Client: The target is adenylyl-sulfate kinase, with this sequence: MKILIMGMPETGKSTLANQICLELKAKLLNADQIREKFDDWDFTERGRIRQAYRMRDLAIFCDTKDGYVVCDFICPTPETRKIFNADFTVWVDTKGTDKYDDTNRLFTQPETYDFRVTTKDAQFWTPKICRLIEKTK

The starting antibody Fv is: VH: QVQLQQSAAELARPGASVKMSCKASGYTFTDYLIHWVKQRPGQGLEWIGYILPEFDYAEYNQNFKDKTTLTADKSSSTAYMQLNSLTSEDSAVYYCARNTRNHPLAYWGQGTLVTVSA VL: DIVLTQSPASLAVSLGQRATISCRASESLLYEGENSLNWFQQTPGQPPKLLIYGATNLNSGVPARFSGSGSGTDFSLNIHPMEEDDTAMYFCQQHGILPRTFGGGTKLEIK

Co-folded model of the target and the binder:
Amino acid sequence: MKILIMGMPETGKSTLANQICLELKAKLLNADQIREKFDDWDFTERGRIRQAYRMRDLAIFCDTKDGYVVCDFICPTPETRKIFNADFTVWVDTKGTDKYDDTNRLFTQPETYDFRVTTKDAQFWTPKICRLIEKTK
Amino acid sequence: QVQLQQSAAELARPGASVKMSCKASGYTFTDYLIHWVKQRPGQGLEWIGYILPEFDYAEYNQNFKDKTTLTADKSSSTAYMQLNSLTSEDSAVYYCARNTRNHPLAYWGQGTLVTVSA
Amino acid sequence: DIVLTQSPASLAVSLGQRATISCRASESLLYEGENSLNWFQQTPGQPPKLLIYGATNLNSGVPARFSGSGSGTDFSLNIHPMEEDDTAMYFCQQHGILPRTFGGGTKLEIK
Repeated sequence: MKILIMGMPETGKSTLANQICLELKAKLLNADQIREKFDDWDFTERGRIRQAYRMRDLAIFCDTKDGYVVCDFICPTPETRKIFNADFTVWVDTKGTDKYDDTNRLFTQPETYDFRVTTKDAQFWTPKICRLIEKTK
Repeated sequence: QVQLQQSAAELARPGASVKMSCKASGYTFTDYLIHWVKQRPGQGLEWIGYILPEFDYAEYNQNFKDKTTLTADKSSSTAYMQLNSLTSEDSAVYYCARNTRNHPLAYWGQGTLVTVSA
Repeated sequence: DIVLTQSPASLAVSLGQRATISCRASESLLYEGENSLNWFQQTPGQPPKLLIYGATNLNSGVPARFSGSGSGTDFSLNIHPMEEDDTAMYFCQQHGILPRTFGGGTKLEIK
């Protein structure tokens, strides 16, 4: 099962992704660590599309029949979300930094998601998210 | 110390395929990209693509996507490149090189010469 | 694709003098304060050897007579003083964007 933890930078997304990963005993894929491994820092639309395909393919390689892969990935647009094609989506809808108008234009509110997180409290949200994930498996 | 040891020179006919190897030692094979680079006699260097052995996952220069296949065997710490449908344009030295975070292409193999002749 | 244009294609320099090789990129290689440009030396029958990374940083084990300069689209490799062992081909290479690309090379010889 491929789980997407999406949201703006500095929303507590990585903390939440790590705790969900520990609870599910899942493999973690962090998009920034993957960019570092591939030495690919192209943040244009072309680079974002390539990163979405790369993250999809790596999640498929890590996915086992009965296992989980947690993907910590901004995934900012409907196009990148469609490419990634997660089995379960968590939208981290918490307050991040508001200083970057470019970031606001890039990240669009998802029309579909399986779970929405509204506060920076990973300890509170993790058991709720994991319980829902296991029910949909 | 980091070493990349490449397989011996290949002599092939047009239309054939060759598969060459790049054996890594002195580091954790799965942690770093292996790049492949072509150099024709009297010409410059062309980047073919790279592979991340952790995932056996490769990305290619568009010009080589239908010519080459990159793979990695984690158990032997060896990266492979296969060239298909050989022509005289494929006659070159082929290098493997390791990427580091701050020192791209810092370590190179000795090269594998491929000669394609009728 | 980013095109790297090196000049001159060939250069002859007297022992002890300064050699300067330029590399011009078709797009800026500056990203978040870092230039994604490297310089390589290649002697006949040998693989390329990394000299300079990040436009200006000397790789470990490379003599201090090598230096890199420039930013954005215009870069230079300097060798001073020129020594006999410096007779080789020199290539710039970018890693800011895929595909990775190399300059056409500069042949450096003793005058």

Where does it sit?

Consultant: It covers target helix residues I34, E36, K37, F38, R46, R50, R54, D57, L58, F61 and C62, strand residue L29, and the loop from D39 to F43. Binder residues carry a VH or VL label, numbered sequentially along each chain. All structures and outcomes here are computed predictions, not assay results.

Client: The first step is VH Y57A, in CDR-H2. What happens?

Consultant: The design is predicted to bind more tightly and becomes the incumbent, the best so far. Tyrosine touches target F38, R54, D57, L58 and F61 and hydrogen-bonds to D57; alanine keeps only F38. Nearby VH F55 also gains contact with F38, so the tyrosine may be crowding its neighbour.

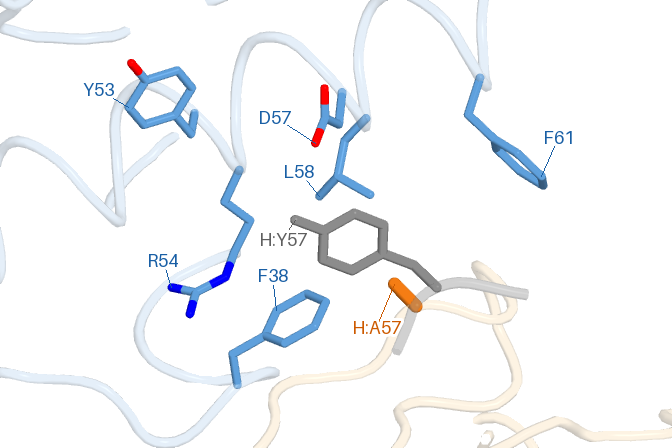
VH Y57A near target F38, R54, D57, L58 and F61, with the old side chain gray, the new one orange and target residues blue. Each close-up shows one of several predicted models, with close polar atoms joined by dashes; the text goes by what most predictions agree on, which may be fewer bonds.

Client: What about VH A57H, VH N99H and VL G96K together?

Consultant: The modelled interface improves, and all three carry forward. VH H57 reaches target D57 and L58 as well as F38. In CDR-H3, VH H99 hydrogen-bonds to target D39, which the asparagine only grazes. VL K96, in CDR-L3, brushes target W41 and D42. No edit can be credited separately.

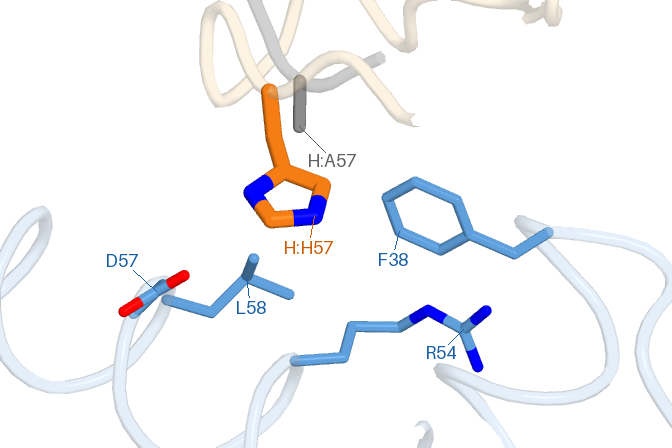
VH A57H with target F38, R54, D57 and L58.

Client: And VH Y50K, VH H57R and VL I97T?

Consultant: This combination is predicted to bind more weakly, so the incumbent stays. VH R57 adds a salt bridge to target D57. However, VH K50, though still hydrogen-bonded to the target's F38 backbone, loses the ring contact and brings positive charge near R54, a plausible cost. VL T97 only skims target D42 and R50.

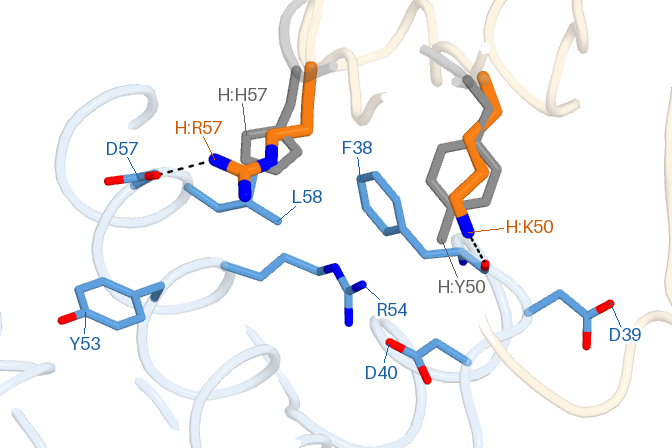
VH H57R and VH Y50K with target F38, R54, D57 and L58.

Client: How does VH F55I fare?

Consultant: The modelled interaction gets weaker. In the incumbent, this CDR-H2 phenylalanine rests against target L29, I34, L58, F61 and C62, a hydrophobic patch. Isoleucine touches D57, L58 and F61, apparently lacking the reach to cover the rest.

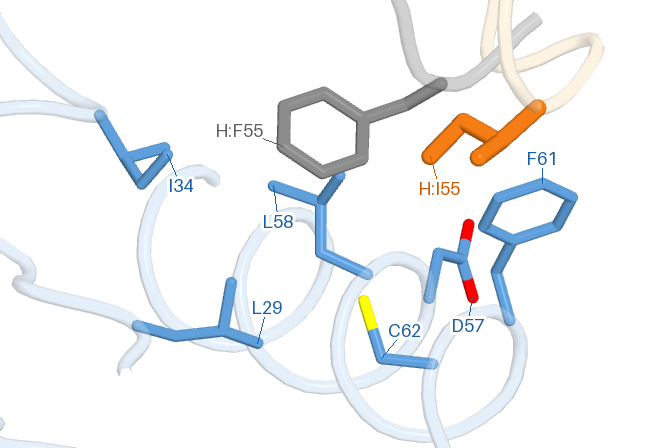
VH F55I with target L29, I34, L58, F61 and C62.

Client: What does VL S36R do in CDR-L1?

Consultant: It is predicted to bind more tightly, making a new incumbent. Serine has no steady target contact, whereas the long, positive arginine forms a salt bridge with target D39 and lies against W41. VL K96 also gains a backbone-to-backbone hydrogen bond with W41, and VH R101 a salt bridge with target E36.

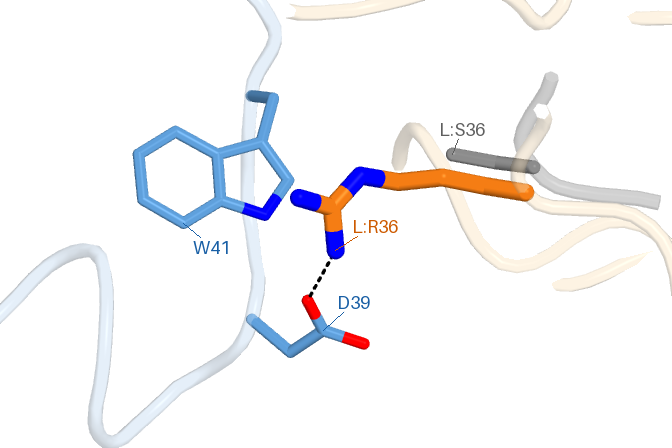
VL S36R with target D39 and W41.

Client: Next come VH L33F, VH L52E and VL Y31W.

Consultant: The modelled interface deteriorates sharply. VH F33, in CDR-H1, adds contact with target K37, and VL W31 keeps W41 and F43. VH E52 forms a salt bridge with target K37, but VH E54 loses its own, and VH Y50 loses its hydrogen bond to F38. Placing charge against the F38 ring may be costly, though the edits aren't separated.

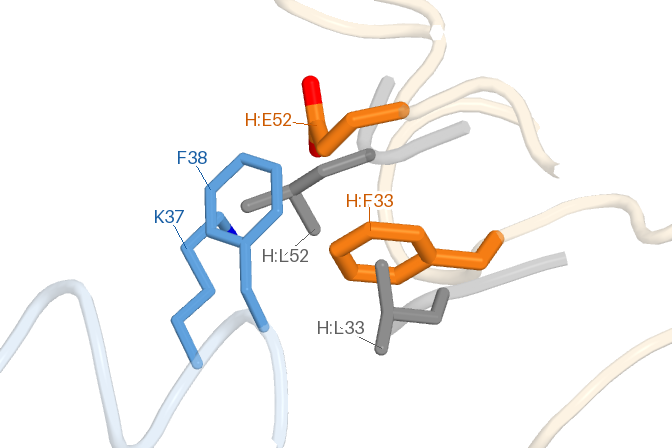
VH L52E and VH L33F with target K37 and F38.

Client: What about VH F55L?

Consultant: It is predicted to bind much more weakly. Of the hydrophobic patch, leucine retains only target L58. Taken with the isoleucine result, this suggests that the position needs a broad ring, beyond simply being hydrophobic.

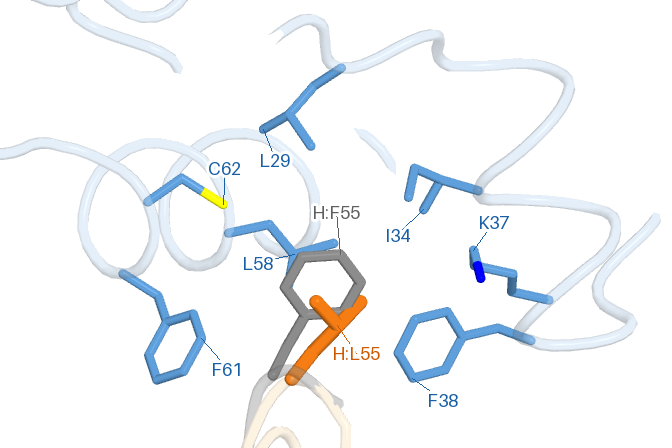
VH F55L with target L29, I34, L58, F61 and C62.

Client: And VL R36Y?

Consultant: The modelled interaction is essentially unchanged, and arginine stays. Tyrosine gives up the salt bridge to target D39 but still lies against W41, while VL R100 gains contact with D39. The bridge therefore seems dispensable when a ring can meet W41.

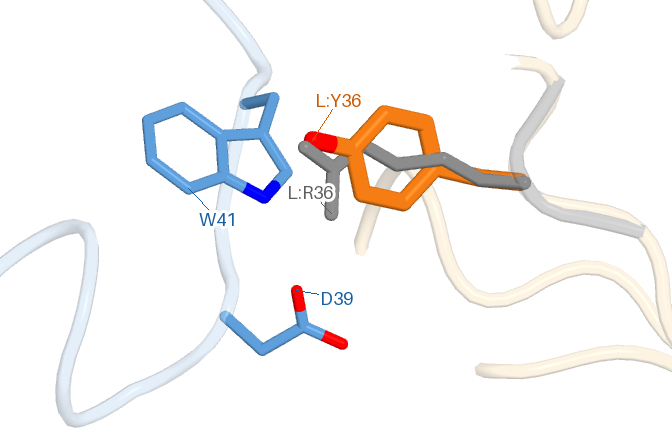
VL R36Y with target D39 and W41.

Client: How about VH L33Y, VL I97K and VL L98K?

Consultant: The modelled interface deteriorates severely, and the binder cannot be placed reliably. In the incumbent, these positions touch target F38, D42, and R46 with R50, respectively. Lysine near those arginines could be repelled, but without a trustworthy structure that is conjecture.

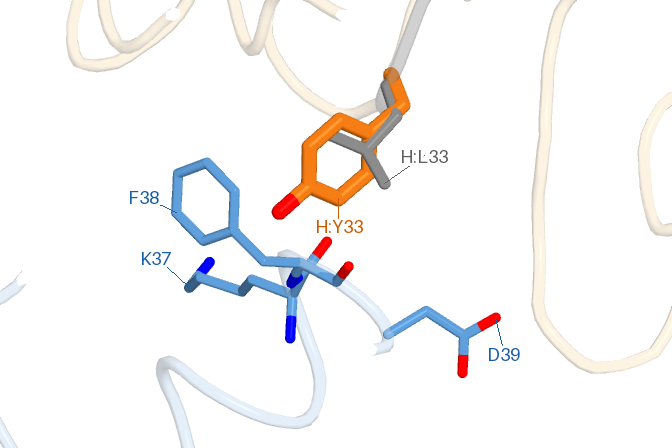
VH L33Y, laid onto the incumbent's pose, with target K37, F38 and D39.

Client: What follows from VH H57F?

Consultant: The design is predicted to bind more weakly. Phenylalanine keeps histidine's contacts and adds target R54, but VH F55 loses L29 and I34, and VH Y50 loses its hydrogen bond to F38. As with the original tyrosine, a larger ring here seems to unsettle its neighbours.

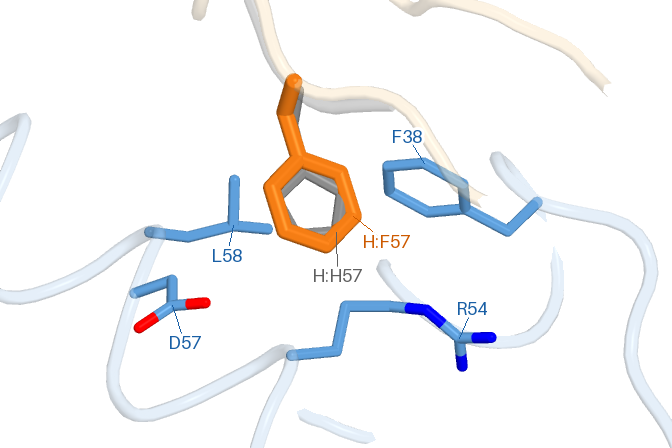
VH H57F with target F38, R54, D57 and L58.

Client: And VL R36V?

Consultant: The modelled interaction gets weaker. Valine, like the original serine, makes no steady target contact, and the VL K96 hydrogen bond to W41 and VH R101 bridge to E36 disappear. Reaching target W41, as both arginine and tyrosine do, is probably what counts.

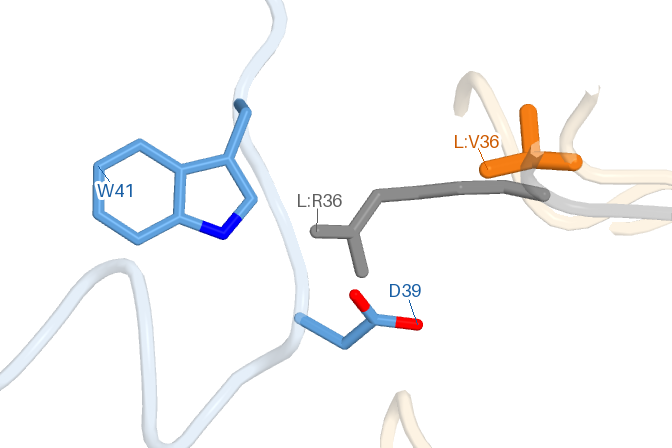
VL R36V with target D39 and W41.

Client: What does VH L52I do?

Consultant: It is predicted to bind far more weakly. Both side chains touch target K37 and F38, so the contacts don't explain the drop. Isoleucine branches closer to the backbone, which might fit poorly in CDR-H2.

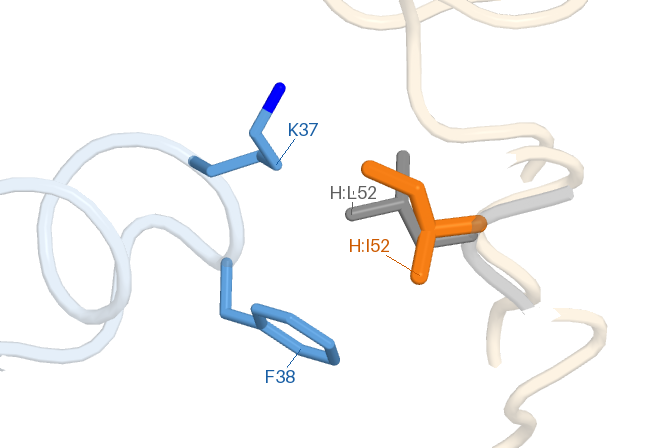
VH L52I with target K37 and F38.

Client: How does VL Y31H compare?

Consultant: Predicted binding stays about level, and the incumbent keeps tyrosine. Either ring in this CDR-L1 position rests against target W41 and F43, so the smaller one appears sufficient.

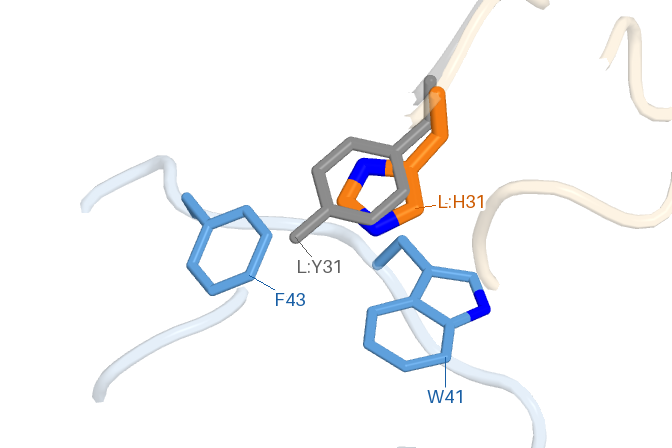
VL Y31H with target W41 and F43.

Client: And VH Y50W, in CDR-H2?

Consultant: The modelled interface deteriorates. Tryptophan still touches target F38 but lacks the tyrosine hydroxyl, and the backbone hydrogen bond goes. VL R36 also loses target W41, and framework residue VL D1 loses its salt bridge to R46, suggesting that the extra bulk shifts the binder.

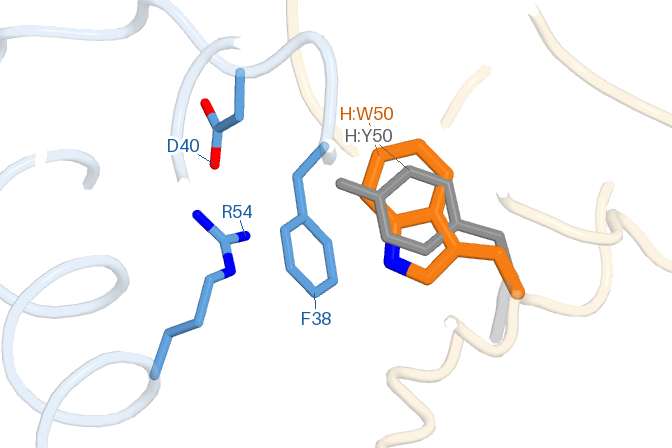
VH Y50W with target F38, D40 and R54.

Client: What about VL I97T alone?

Consultant: The modelled interaction hardly changes, so isoleucine remains. Threonine keeps the contact with target D42 and adds hydrogen bonds to D42 and R50, which perhaps just replace bonds to water. This points toward the VH edits as the cost in the earlier combination containing it.

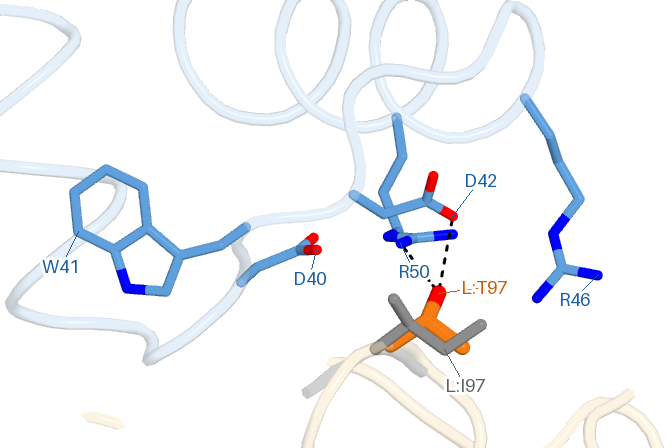
VL I97T with target D42, R46 and R50.

Client: Now VH Y50E, VH L52I and VH R101N together?

Consultant: They are predicted to bind more weakly. VH E50 scarcely reaches target F38, VH I52 keeps K37 and F38, and VH N101 trades the E36 salt bridge for contact with D39. VL R100 also loses its bridge to D39. The drop is smaller than for VH L52I alone, which the contacts don't explain.

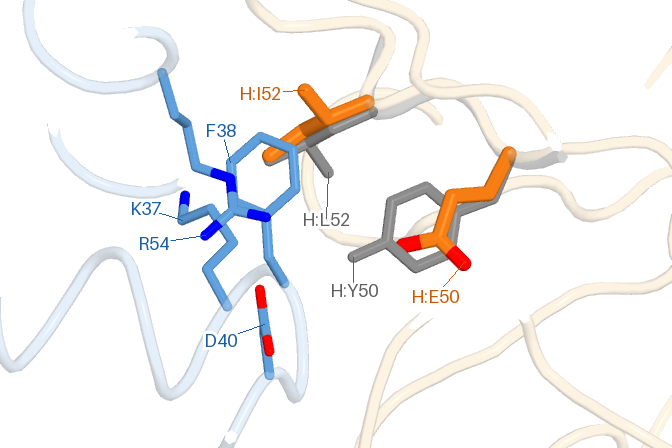
VH L52I and VH Y50E with target K37, F38, D40 and R54.

Client: And VH L52A, VH E54M and VL L98M?

Consultant: The modelled interaction gets much weaker. VH A52 loses contact with target K37, and VH M54 forfeits the salt bridge to it. VL M98 keeps target R50 and gains D40, but drops the backbone hydrogen bond to R46. VH F55 also slips off L29 and I34. These losses may add up, but their shares are unknown.

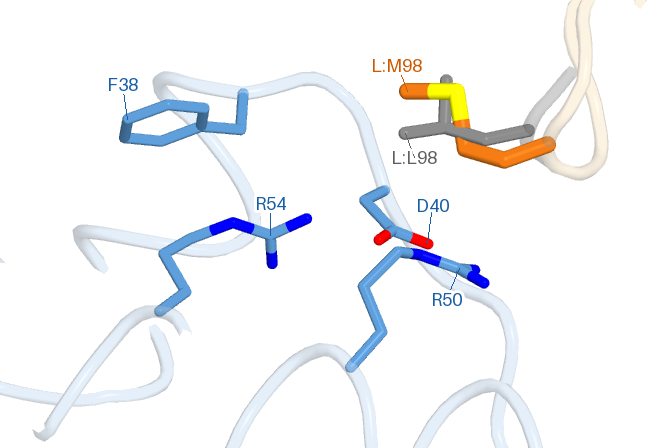
VL L98M with target F38, D40, R50 and R54.

Client: Which design is best overall?

Consultant: The incumbent from step five, carrying VH Y57H, VH N99H, VL S36R and VL G96K. It is predicted to bind far more tightly than the start, with a confidently modelled interface. Its sequence is: VH: QVQLQQSAAELARPGASVKMSCKASGYTFTDYLIHWVKQRPGQGLEWIGYILPEFDHAEYNQNFKDKTTLTADKSSSTAYMQLNSLTSEDSAVYYCARHTRNHPLAYWGQGTLVTVSA VL: DIVLTQSPASLAVSLGQRATISCRASESLLYEGENRLNWFQQTPGQPPKLLIYGATNLNSGVPARFSGSGSGTDFSLNIHPMEEDDTAMYFCQQHKILPRTFGGGTKLEIK

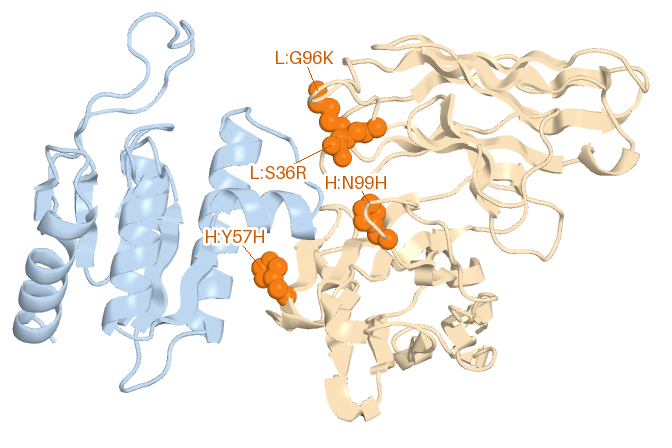
The final complex, with the target pale blue, the binder pale orange and side chains that differ from the start as orange spheres.

Client: So what does this target want from a binder?

Consultant: The predictions favor a closely fitted CDR-H2. That means phenylalanine at VH 55 over the target's L29, I34, L58, F61 and C62 patch, leucine at VH 52 against K37 and F38, and tyrosine at VH 50, supplying both a ring and a hydrogen bond to F38. At VH 57 they favor a modest side chain, with histidine in the best design.

On the target's loop, they favor a side chain at VL 36 that reaches W41, such as arginine or tyrosine, and a ring at VL 31 against W41 and F43. VL 97 accepts isoleucine or threonine. The best design also surrounds target D39 with VH H99, VL R36, VL H95 and VL R100, and pairs VH E54 with K37 and VH R101 with E36, though most of those contributions aren't isolated.

The predictions argue against aliphatic replacements at VH 55, isoleucine at VH 52, tryptophan at VH 50, large rings at VH 57 and short side chains at VL 36. An added contact is no sure gain here, especially if it displaces a well-seated neighbour.